Side-chain changes in a minibinder against a bacterial nucleoside diphosphate kinase regulator

Target sequence: MTLKTVASDEAPPIHITSADYDLVAELAIRLEAHNPKLSALILNEIDRAHIHETSDILPDIVAIGSEVTFADGINGAERTVTLVLPGQADIEKGRISVLTSVGAGLLGMRVGSTIEWPCPDGRPRTLTILRVTPSET

Starting binder sequence: MSEEEIEKKYQELDKKFKELRKQMYKILDNFEETSDEEIEELIEAFENLLEEAKKYKNLSLELNTLYHSAKYELLEFKEEVEFKRKNQ

Folding the sequences together gives this model.
């Protein structure tokens, strides 16, 4: 069983900037041949997203470059990461690629929202967005 | 490396990653029946995969994604193991 980031059709659409949409769509398309499941997950989410100009998006929305604190609903652990492009990833420095299951799940989520994640023990694992600090660039 | 060599390396590492991921979930599903030695052997095998994959992570998008996915999943596994041990 793989770690999955799954947004149901009943979940509200995510919010992303047009710039992030373009970057993430390109990456997901490039990945399709080698990881079609992750590619489809990402493309499905951004295809139904509310797309904003950067100046219009609220600062409590996770974007590429955001620092995000989220909680694991099963064990209550909090983790703080920065969501980045693949070439910038380094988990030891807290940087998570948007092109991973967890990174894709965080993109476009608002503080207070919850994503559902498959758990190895078969129970749903929830990740709740606690805080977002936008990129200053 | 040529594109063919990169593809061959990706397929090799991806197969190993998927096998280790399967073992990881089997351990978590059967945690109380799993010895500490079995857990440590899996962690060592996973770390060996990561050490090898790290050499290639910048050669393609798919190798980069494989490395960073595997690294995050091992982190989660170690944390889940510690959580289960604390709550026995």
């Amino acid at each position: 069983m793989t770690l999955k980031t799954v947004a149901s059709d009943e979940a509200p659409p995510i919010h992303i900037t047009s710039a992030d949409y373009d970057l993430v769509a390109e990456l997901a398309i490039r990945l399709e041949a080698h990881n079609p499941k992750l590619s489809a997950l990402i493309l499905n989410e951004i295809d139904r997203a509310h797309i904003h100009e950067t100046s219009d998006i609220l600062p409590d929305i996770v974007a590429i470059g955001s620092e995000v604190t989220f909680a694991d609903g099963i064990n209550g652990a909090e983790r703080t990461v920065t969501l980045v492009l693949p070439g910038q990833a380094d988990i030891e420095k807290g940087r998570i690629s948007v092109l991973t299951s967890v990174g894709a799940g965080l993109l476009g989520m608002r503080v207070g929202s919850t994503i559902e994640w498959p758990c190895p023990d078969g129970r749903p694992r929830t990740l709740t967005i606690l805080r977002v600090t936008p990129s200053e660039t | 490396m040529s594109e063919e060599e990169i593809e061959k390396k990706y397929q090799e590492l991806d197969k190993k990653f998927k096998e280790l991921r399967k073992q990881m979930y089997k351990i978590l599903d059967n945690f109380e029946e799993t010895s500490d030695e079995e857990i440590e052997e899996l962690i060592e095998a996973f770390e060996n995969l990561l050490e090898e994959a790290k050499k290639y992570k910048n050669l393609s998008l798919e190798l980069n994604t494989l490395y960073h996915s595997a690294k995050y999943e091992l982190l989660e596994f170690k944390e889940e193991v510690e959580f289960k041990r604390k709550n026995q």

The site on the regulator combined nonpolar residues (Leu27, Leu31, Pro86, Ile91, Leu99) with His34 and the basic Arg79 and Arg125. The 88-residue binder lay across it mainly through helix 3, while helix 1 reached target His34 and Pro120. All structures and binding outcomes here were predicted from modelled interfaces, and none was measured. Every change was made in the binder and judged against the current lead, initially the starting design.

Glu62→Gln + Lys71→Arg came out far behind in the prediction. Gln62 added a hydrogen bond to target His34, but Arg71, despite keeping the positive charge, lost lysine's salt bridge to target Glu92. The binder also shifted, and neither change could be blamed individually.

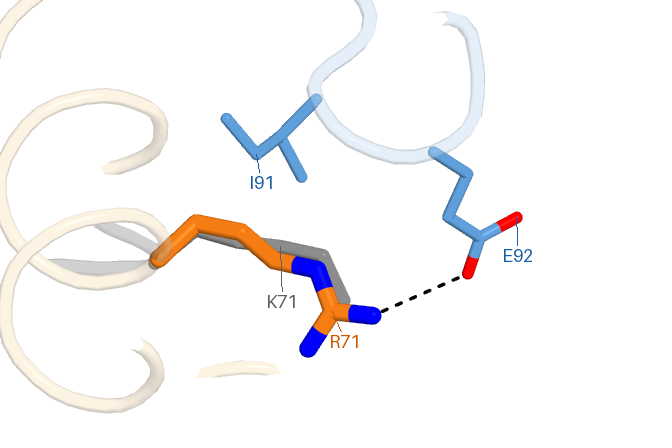
Lys71→Arg beside target Ile91 and Glu92, with the old side chain gray, the new one orange and target residues blue. Dashes in these pictures mark polar contacts in a single prediction; the text counts only contacts that most of the models share.

Leu28→Asn + Leu61→Ile was strongly disfavored by the calculation, which could not place the binder reliably. Leu61 in helix 3 had rested against target Leu27, Arg30, Pro86 and Leu99. Leu28 in helix 1 had no consistent target contact, although a polar replacement could have disturbed the binder's own packing.

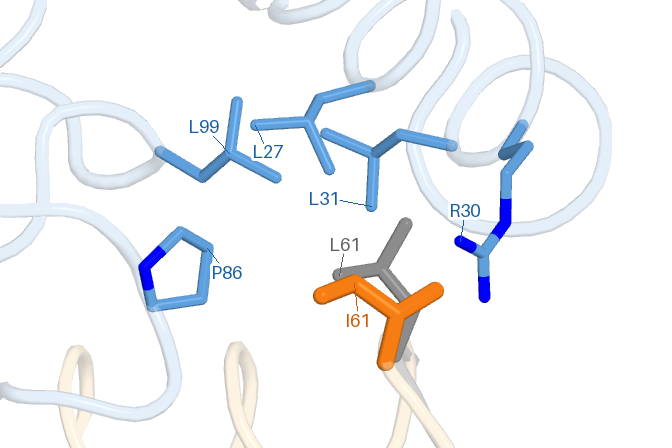
Leu61→Ile among target Leu27, Arg30, Leu31, Pro86 and Leu99.

Glu80→Arg was predicted to bind better and became the current lead. The helix 3 glutamate had only grazed target Asn75, whereas arginine lay against target Ile74, and binder Glu73 gained contact with target Pro120. The longer side chain plausibly helped by reaching a nonpolar loop residue.

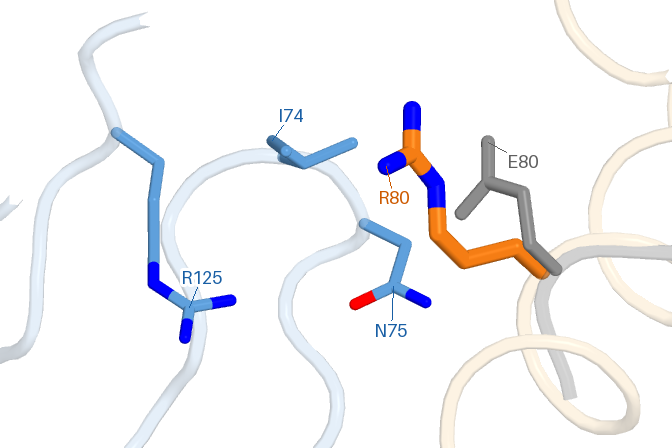
Glu80→Arg near target Ile74, Asn75 and Arg125.

Arg21→Glu left the prediction essentially unchanged, and arginine was retained. This helix 1 position nearly lost touch with target Pro120, and binder Leu75 left target Ile91, suggesting that neither contact was decisive.

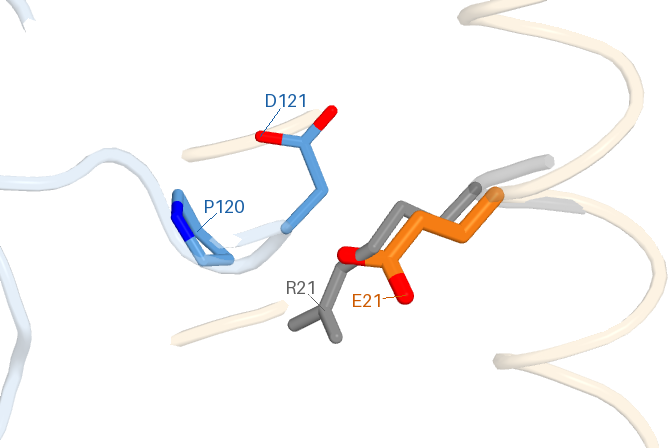
Arg21→Glu near target Pro120 and Asp121.

With Lys26→Glu + Tyr72→Gln, the modelled interaction became much weaker, and no dependable binding arrangement emerged. Tyr72 in helix 3 had hydrogen-bonded to target Arg79 and contacted target Ile91, Ile96 and Val102. Lys26 in helix 1 had made no lasting target contact. The pair did not separate ring removal from charge reversal.

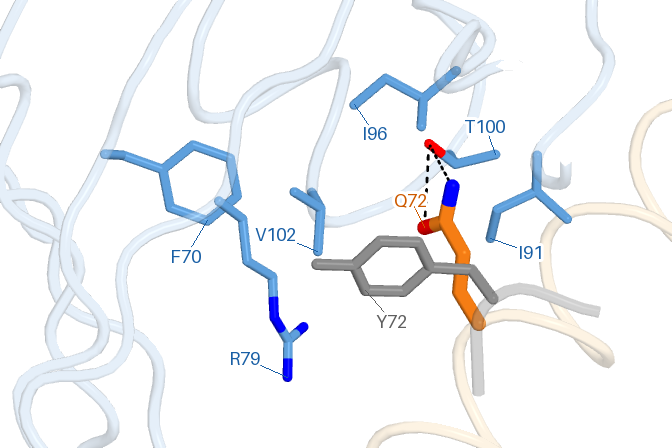
Tyr72→Gln among target residues including Arg79, Ile91, Ile96 and Val102.

Lys71→Ala + Tyr72→Gln came out ahead in the prediction, and both changes joined Arg80 in the current lead. Ala71 still touched target Ile91 but gave up the salt bridge to target Glu92. Gln72 preserved the hydrogen bond to target Arg79 and contact with target Ile96, while binder Glu79 lost its salt bridge to target Arg79. These losses did not explain the gain, though smaller side chains may have let helix 3 settle better. The earlier result with Gln72 thus seemed to reflect either Glu26 or a need for Ala71 alongside it.

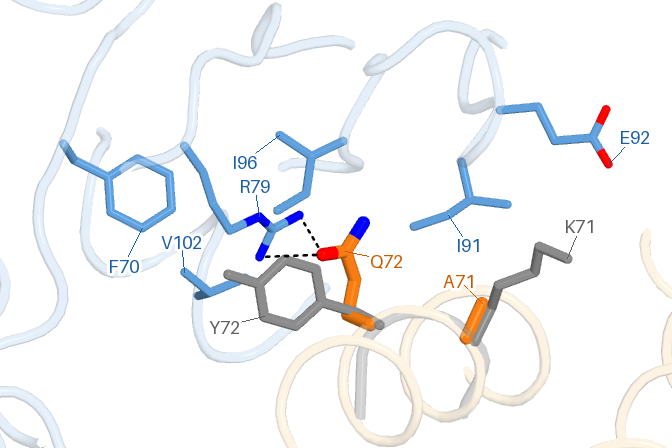
Lys71→Ala + Tyr72→Gln near target Arg79, Ile91, Glu92 and Ile96.

Glu73→Lys was predicted to destabilize the complex greatly. This helix 3 position traded contact with target Pro120 for a salt bridge to target Asp121. Binder Gln72 moved from target Arg79 and Ile96 to target Thr100, and binder Glu79 approached the similarly charged target Asp72. The new ion pair apparently did not repay this rearrangement.

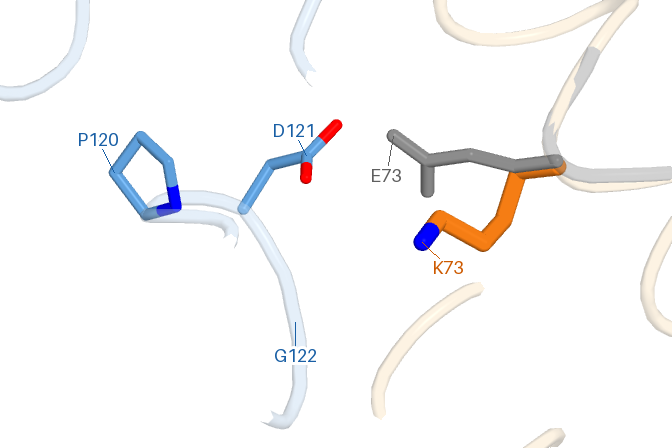
Glu73→Lys beside target Pro120, Asp121 and Gly122.

Glu7→Leu made no appreciable difference to predicted binding and was not carried forward. In helix 1, a hydrogen bond to target His34 gave way to nonpolar contact with the same residue, which seemed to serve about equally well.

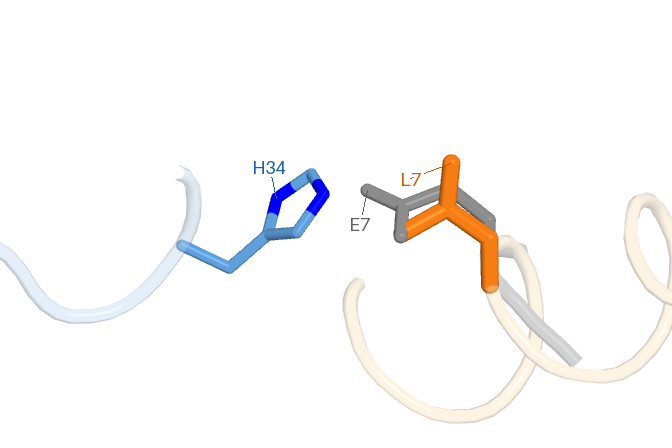
Glu7→Leu beside target His34.

The calculation heavily disfavored Leu61→Tyr + Phe83→Tyr. Tyr83 stayed against target Asn75, as phenylalanine had. Tyr61 hydrogen-bonded to the backbone of target Leu27 but lost target Leu31, which the lead's Leu61 touched. Binder Thr65 also left that leucine, and binder Asn64 left target Pro86. The bulky ring may have crowded this nonpolar patch, although its effect was not isolated.

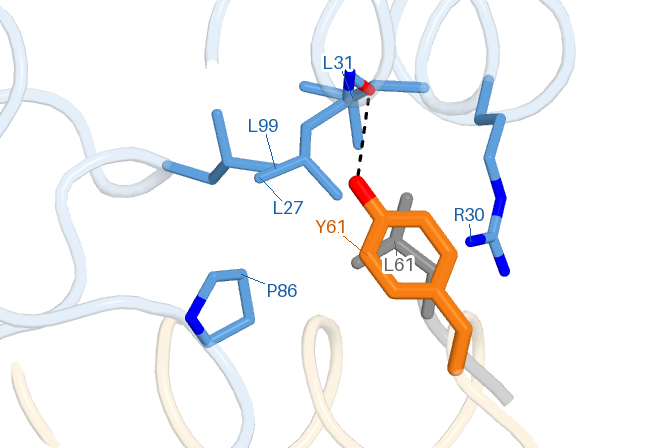
Leu61→Tyr among target Leu27, Arg30, Leu31, Pro86 and Leu99.

Thr65→Met + Glu73→Lys fell far behind in the prediction, with the binder's position left uncertain. In the current lead, these helix 3 residues met target Leu31 and Pro120, respectively. Because Lys73 alone had been very costly, the design said little about methionine.

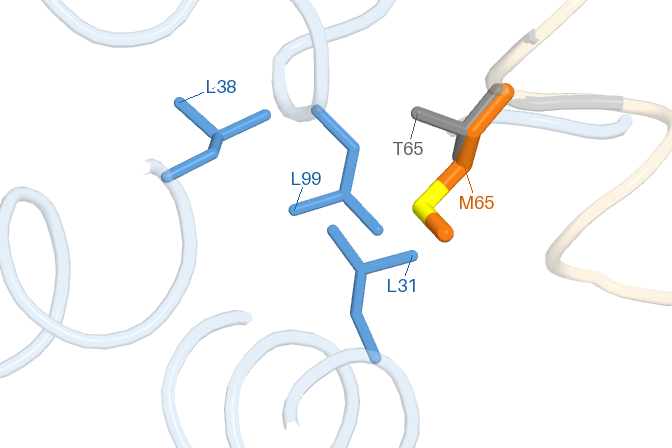
Thr65→Met, laid onto the earlier design's pose, near target Leu31, Leu38 and Leu99.

Glu7→Leu + Asn64→Phe was predicted to bind much worse and yielded no trustworthy docked structure. Leu7 alone had been neutral, which implicated Phe64. In helix 3, Asn64 had touched target Pro86 and hydrogen-bonded to its backbone. Phenylalanine's side chain cannot make that bond and needs more room.

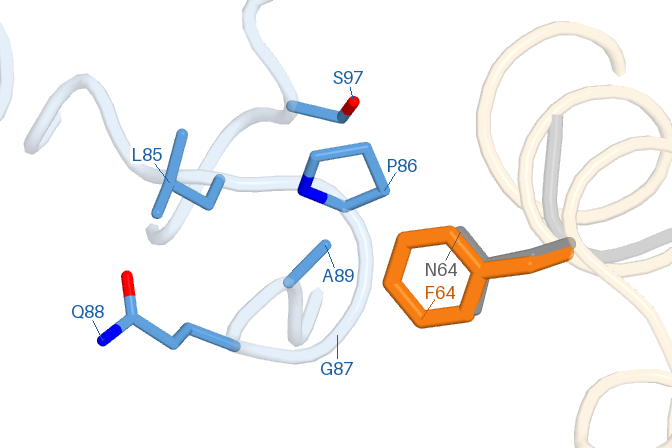
Asn64→Phe, laid onto the earlier design's pose, near target Pro86, Gly87, Gln88 and Ala89.

For Leu61→Ile alone, the modelled interaction held roughly steady, and leucine was kept. Isoleucine lost target Leu31 but maintained contact with target Leu27, Arg30, Pro86 and Leu99. This tolerance pointed to Asn28 as the likelier problem in the earlier pairing, although the lead had changed since then.

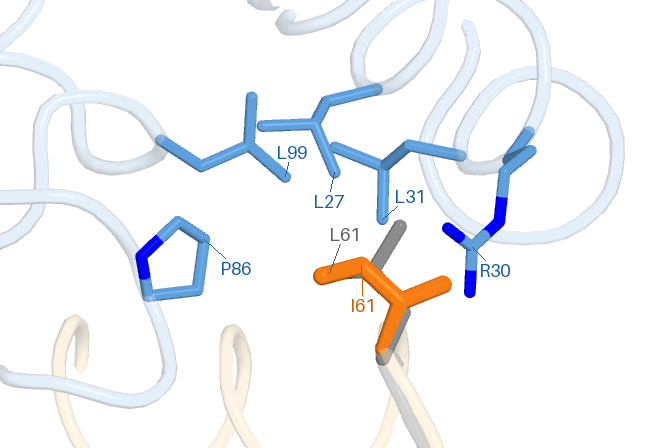
Leu61→Ile among target Leu27, Arg30, Leu31, Pro86 and Leu99.

Gln11→Met finished level with the current lead in the prediction and was not adopted. The helix 1 glutamine had merely brushed target His34, and methionine found no regular partner, consistent with a peripheral position.

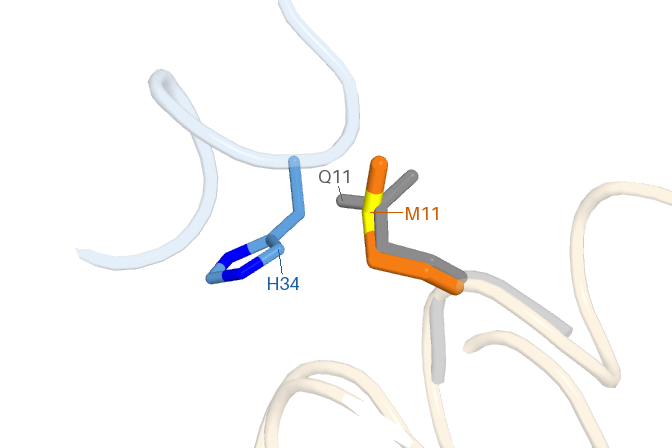
Gln11→Met near target His34.

Ala71→Ile weakened the modelled interaction. Both residues touched target Ile91, but with isoleucine, binder Arg21, Tyr25 and Asp29 in helix 1 lost their respective contacts with target Pro120, Asp121 and Arg123. Binder Arg80 and Phe83 gained contacts with target Cys119 and Ile74. The extra bulk may have tilted the binder.

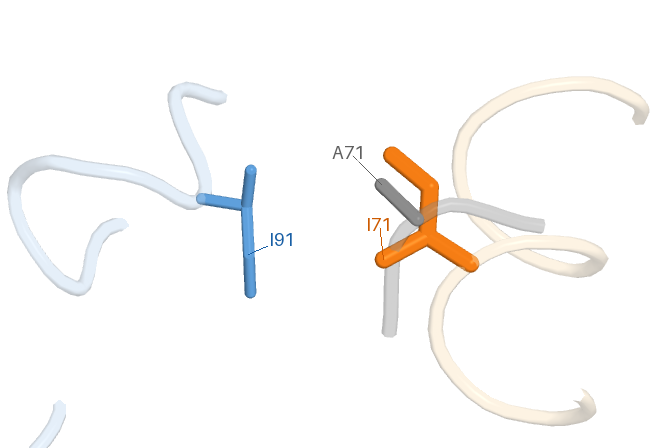
Ala71→Ile beside target Ile91.

Thr65→Ile was predicted to destabilize the complex substantially. Isoleucine kept threonine's contact with target Leu31 and also reached target Leu99. However, binder Leu61 lost that same Leu99, and binder Leu75 lost target Arg79, so the larger side chain may have displaced existing packing.

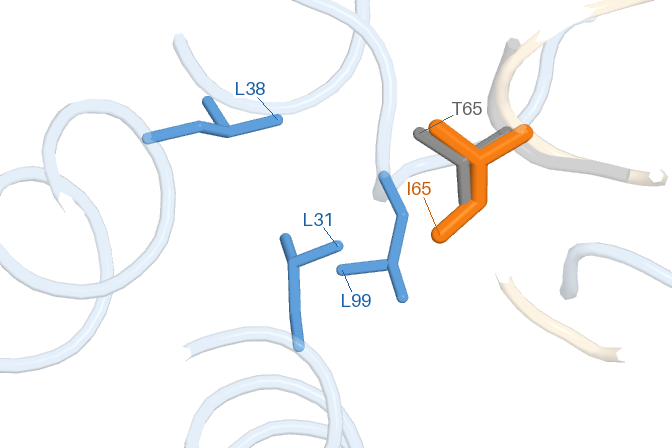
Thr65→Ile near target Leu31, Leu38 and Leu99.

Thr65→Leu also trailed far behind in the prediction. Leucine reached beyond target Leu31 to Leu99 and Thr100, and binder Glu7 lay more closely against target His34. These added contacts did not explain the decline. Together with the isoleucine result, it suggested a need for threonine's small size or its hydroxyl.

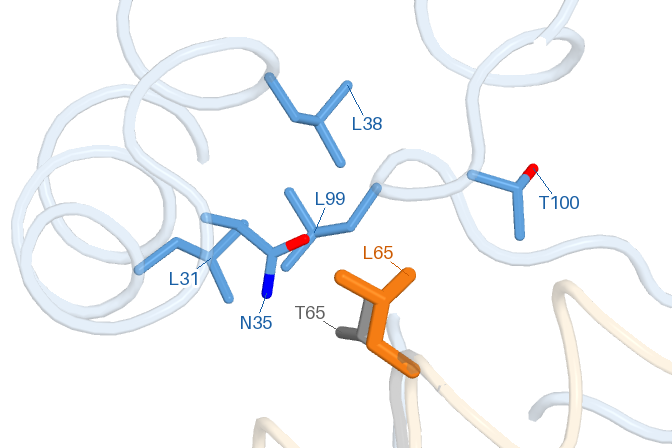
Thr65→Leu near target Leu31, Leu38, Leu99 and Thr100.

With Ala71→Pro, predicted binding was far worse. Proline still met target Ile91, but binder Gln72, Glu73 and Phe83 lost target Ile96, Pro120 and Asn75, respectively. Binder Glu79 gained a hydrogen bond to target Asn75, yet it and binder Arg80 both moved near like charges. Proline lacks a backbone amide hydrogen and probably distorted helix 3.

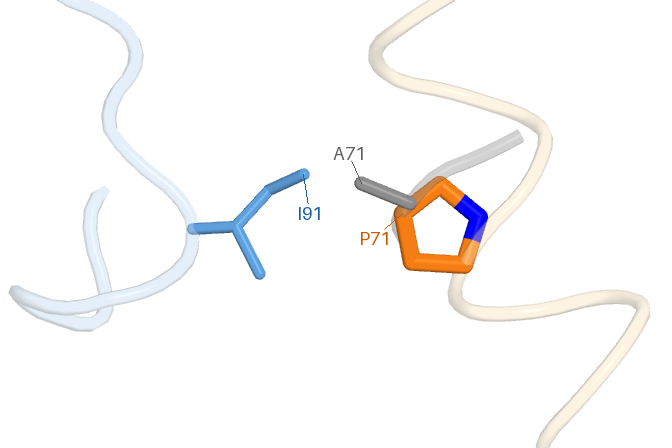
Ala71→Pro beside target Ile91.

Tyr67→Glu + Ser69→Thr was sharply disfavored by the calculation. Position 67 lost a faint contact with target Ile91, position 69 lost one with target Leu99 while still skimming target Thr100, and binder Leu75 left target Arg79. Such modest losses did not account for the size of the drop, and neither helix 3 change was tested alone.

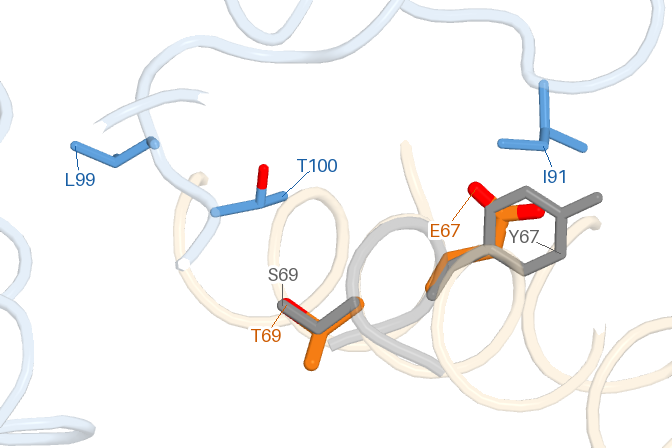
Tyr67→Glu + Ser69→Thr near target Ile91, Leu99 and Thr100.

The best design overall carried Lys71→Ala + Tyr72→Gln + Glu80→Arg. It was predicted to bind far better than the starting design, with a confidently modelled interface.

Final binder sequence: MSEEEIEKKYQELDKKFKELRKQMYKILDNFEETSDEEIEELIEAFENLLEEAKKYKNLSLELNTLYHSAAQELLEFKERVEFKRKNQ

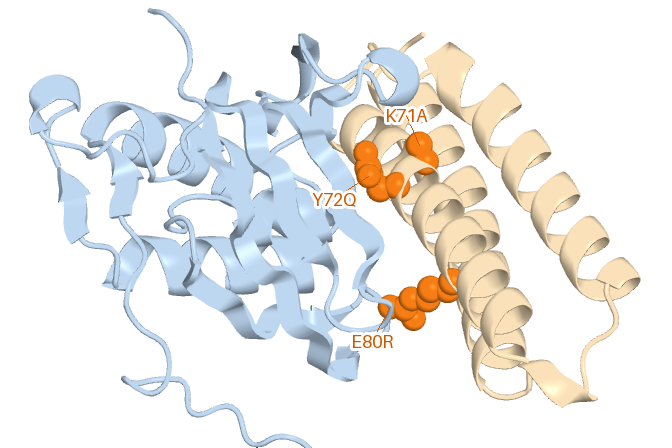
The final complex, with the target pale blue, the binder pale orange and side chains that differ from the start as orange spheres.

For this target, the predictions favored a binder whose intact helix 3 carried the interface with side chains of well-matched size. They favored leucine or isoleucine at 61 on the patch around target Leu27 and Leu99, asparagine at 64 bonding to the backbone of target Pro86, and threonine at 65 against target Leu31. Further along, they favored alanine at 71 against target Ile91 paired with glutamine at 72 bonding to target Arg79, glutamate at 73 by target Pro120, and arginine at 80 on target Ile74. Binder Glu76 formed salt bridges to target Arg79 and Arg125, and binder Tyr10 engaged target His34, but neither was varied. Positions 7, 11 and 21 tolerated the single changes tried.

The predictions argued against larger nonpolar residues at 65, isoleucine or proline at 71, and lysine at 73. Aromatic rings at 61 and 64 were also suspect, though tested only in pairs. An added contact or salt bridge did not by itself improve predicted binding, particularly when neighboring contacts were lost.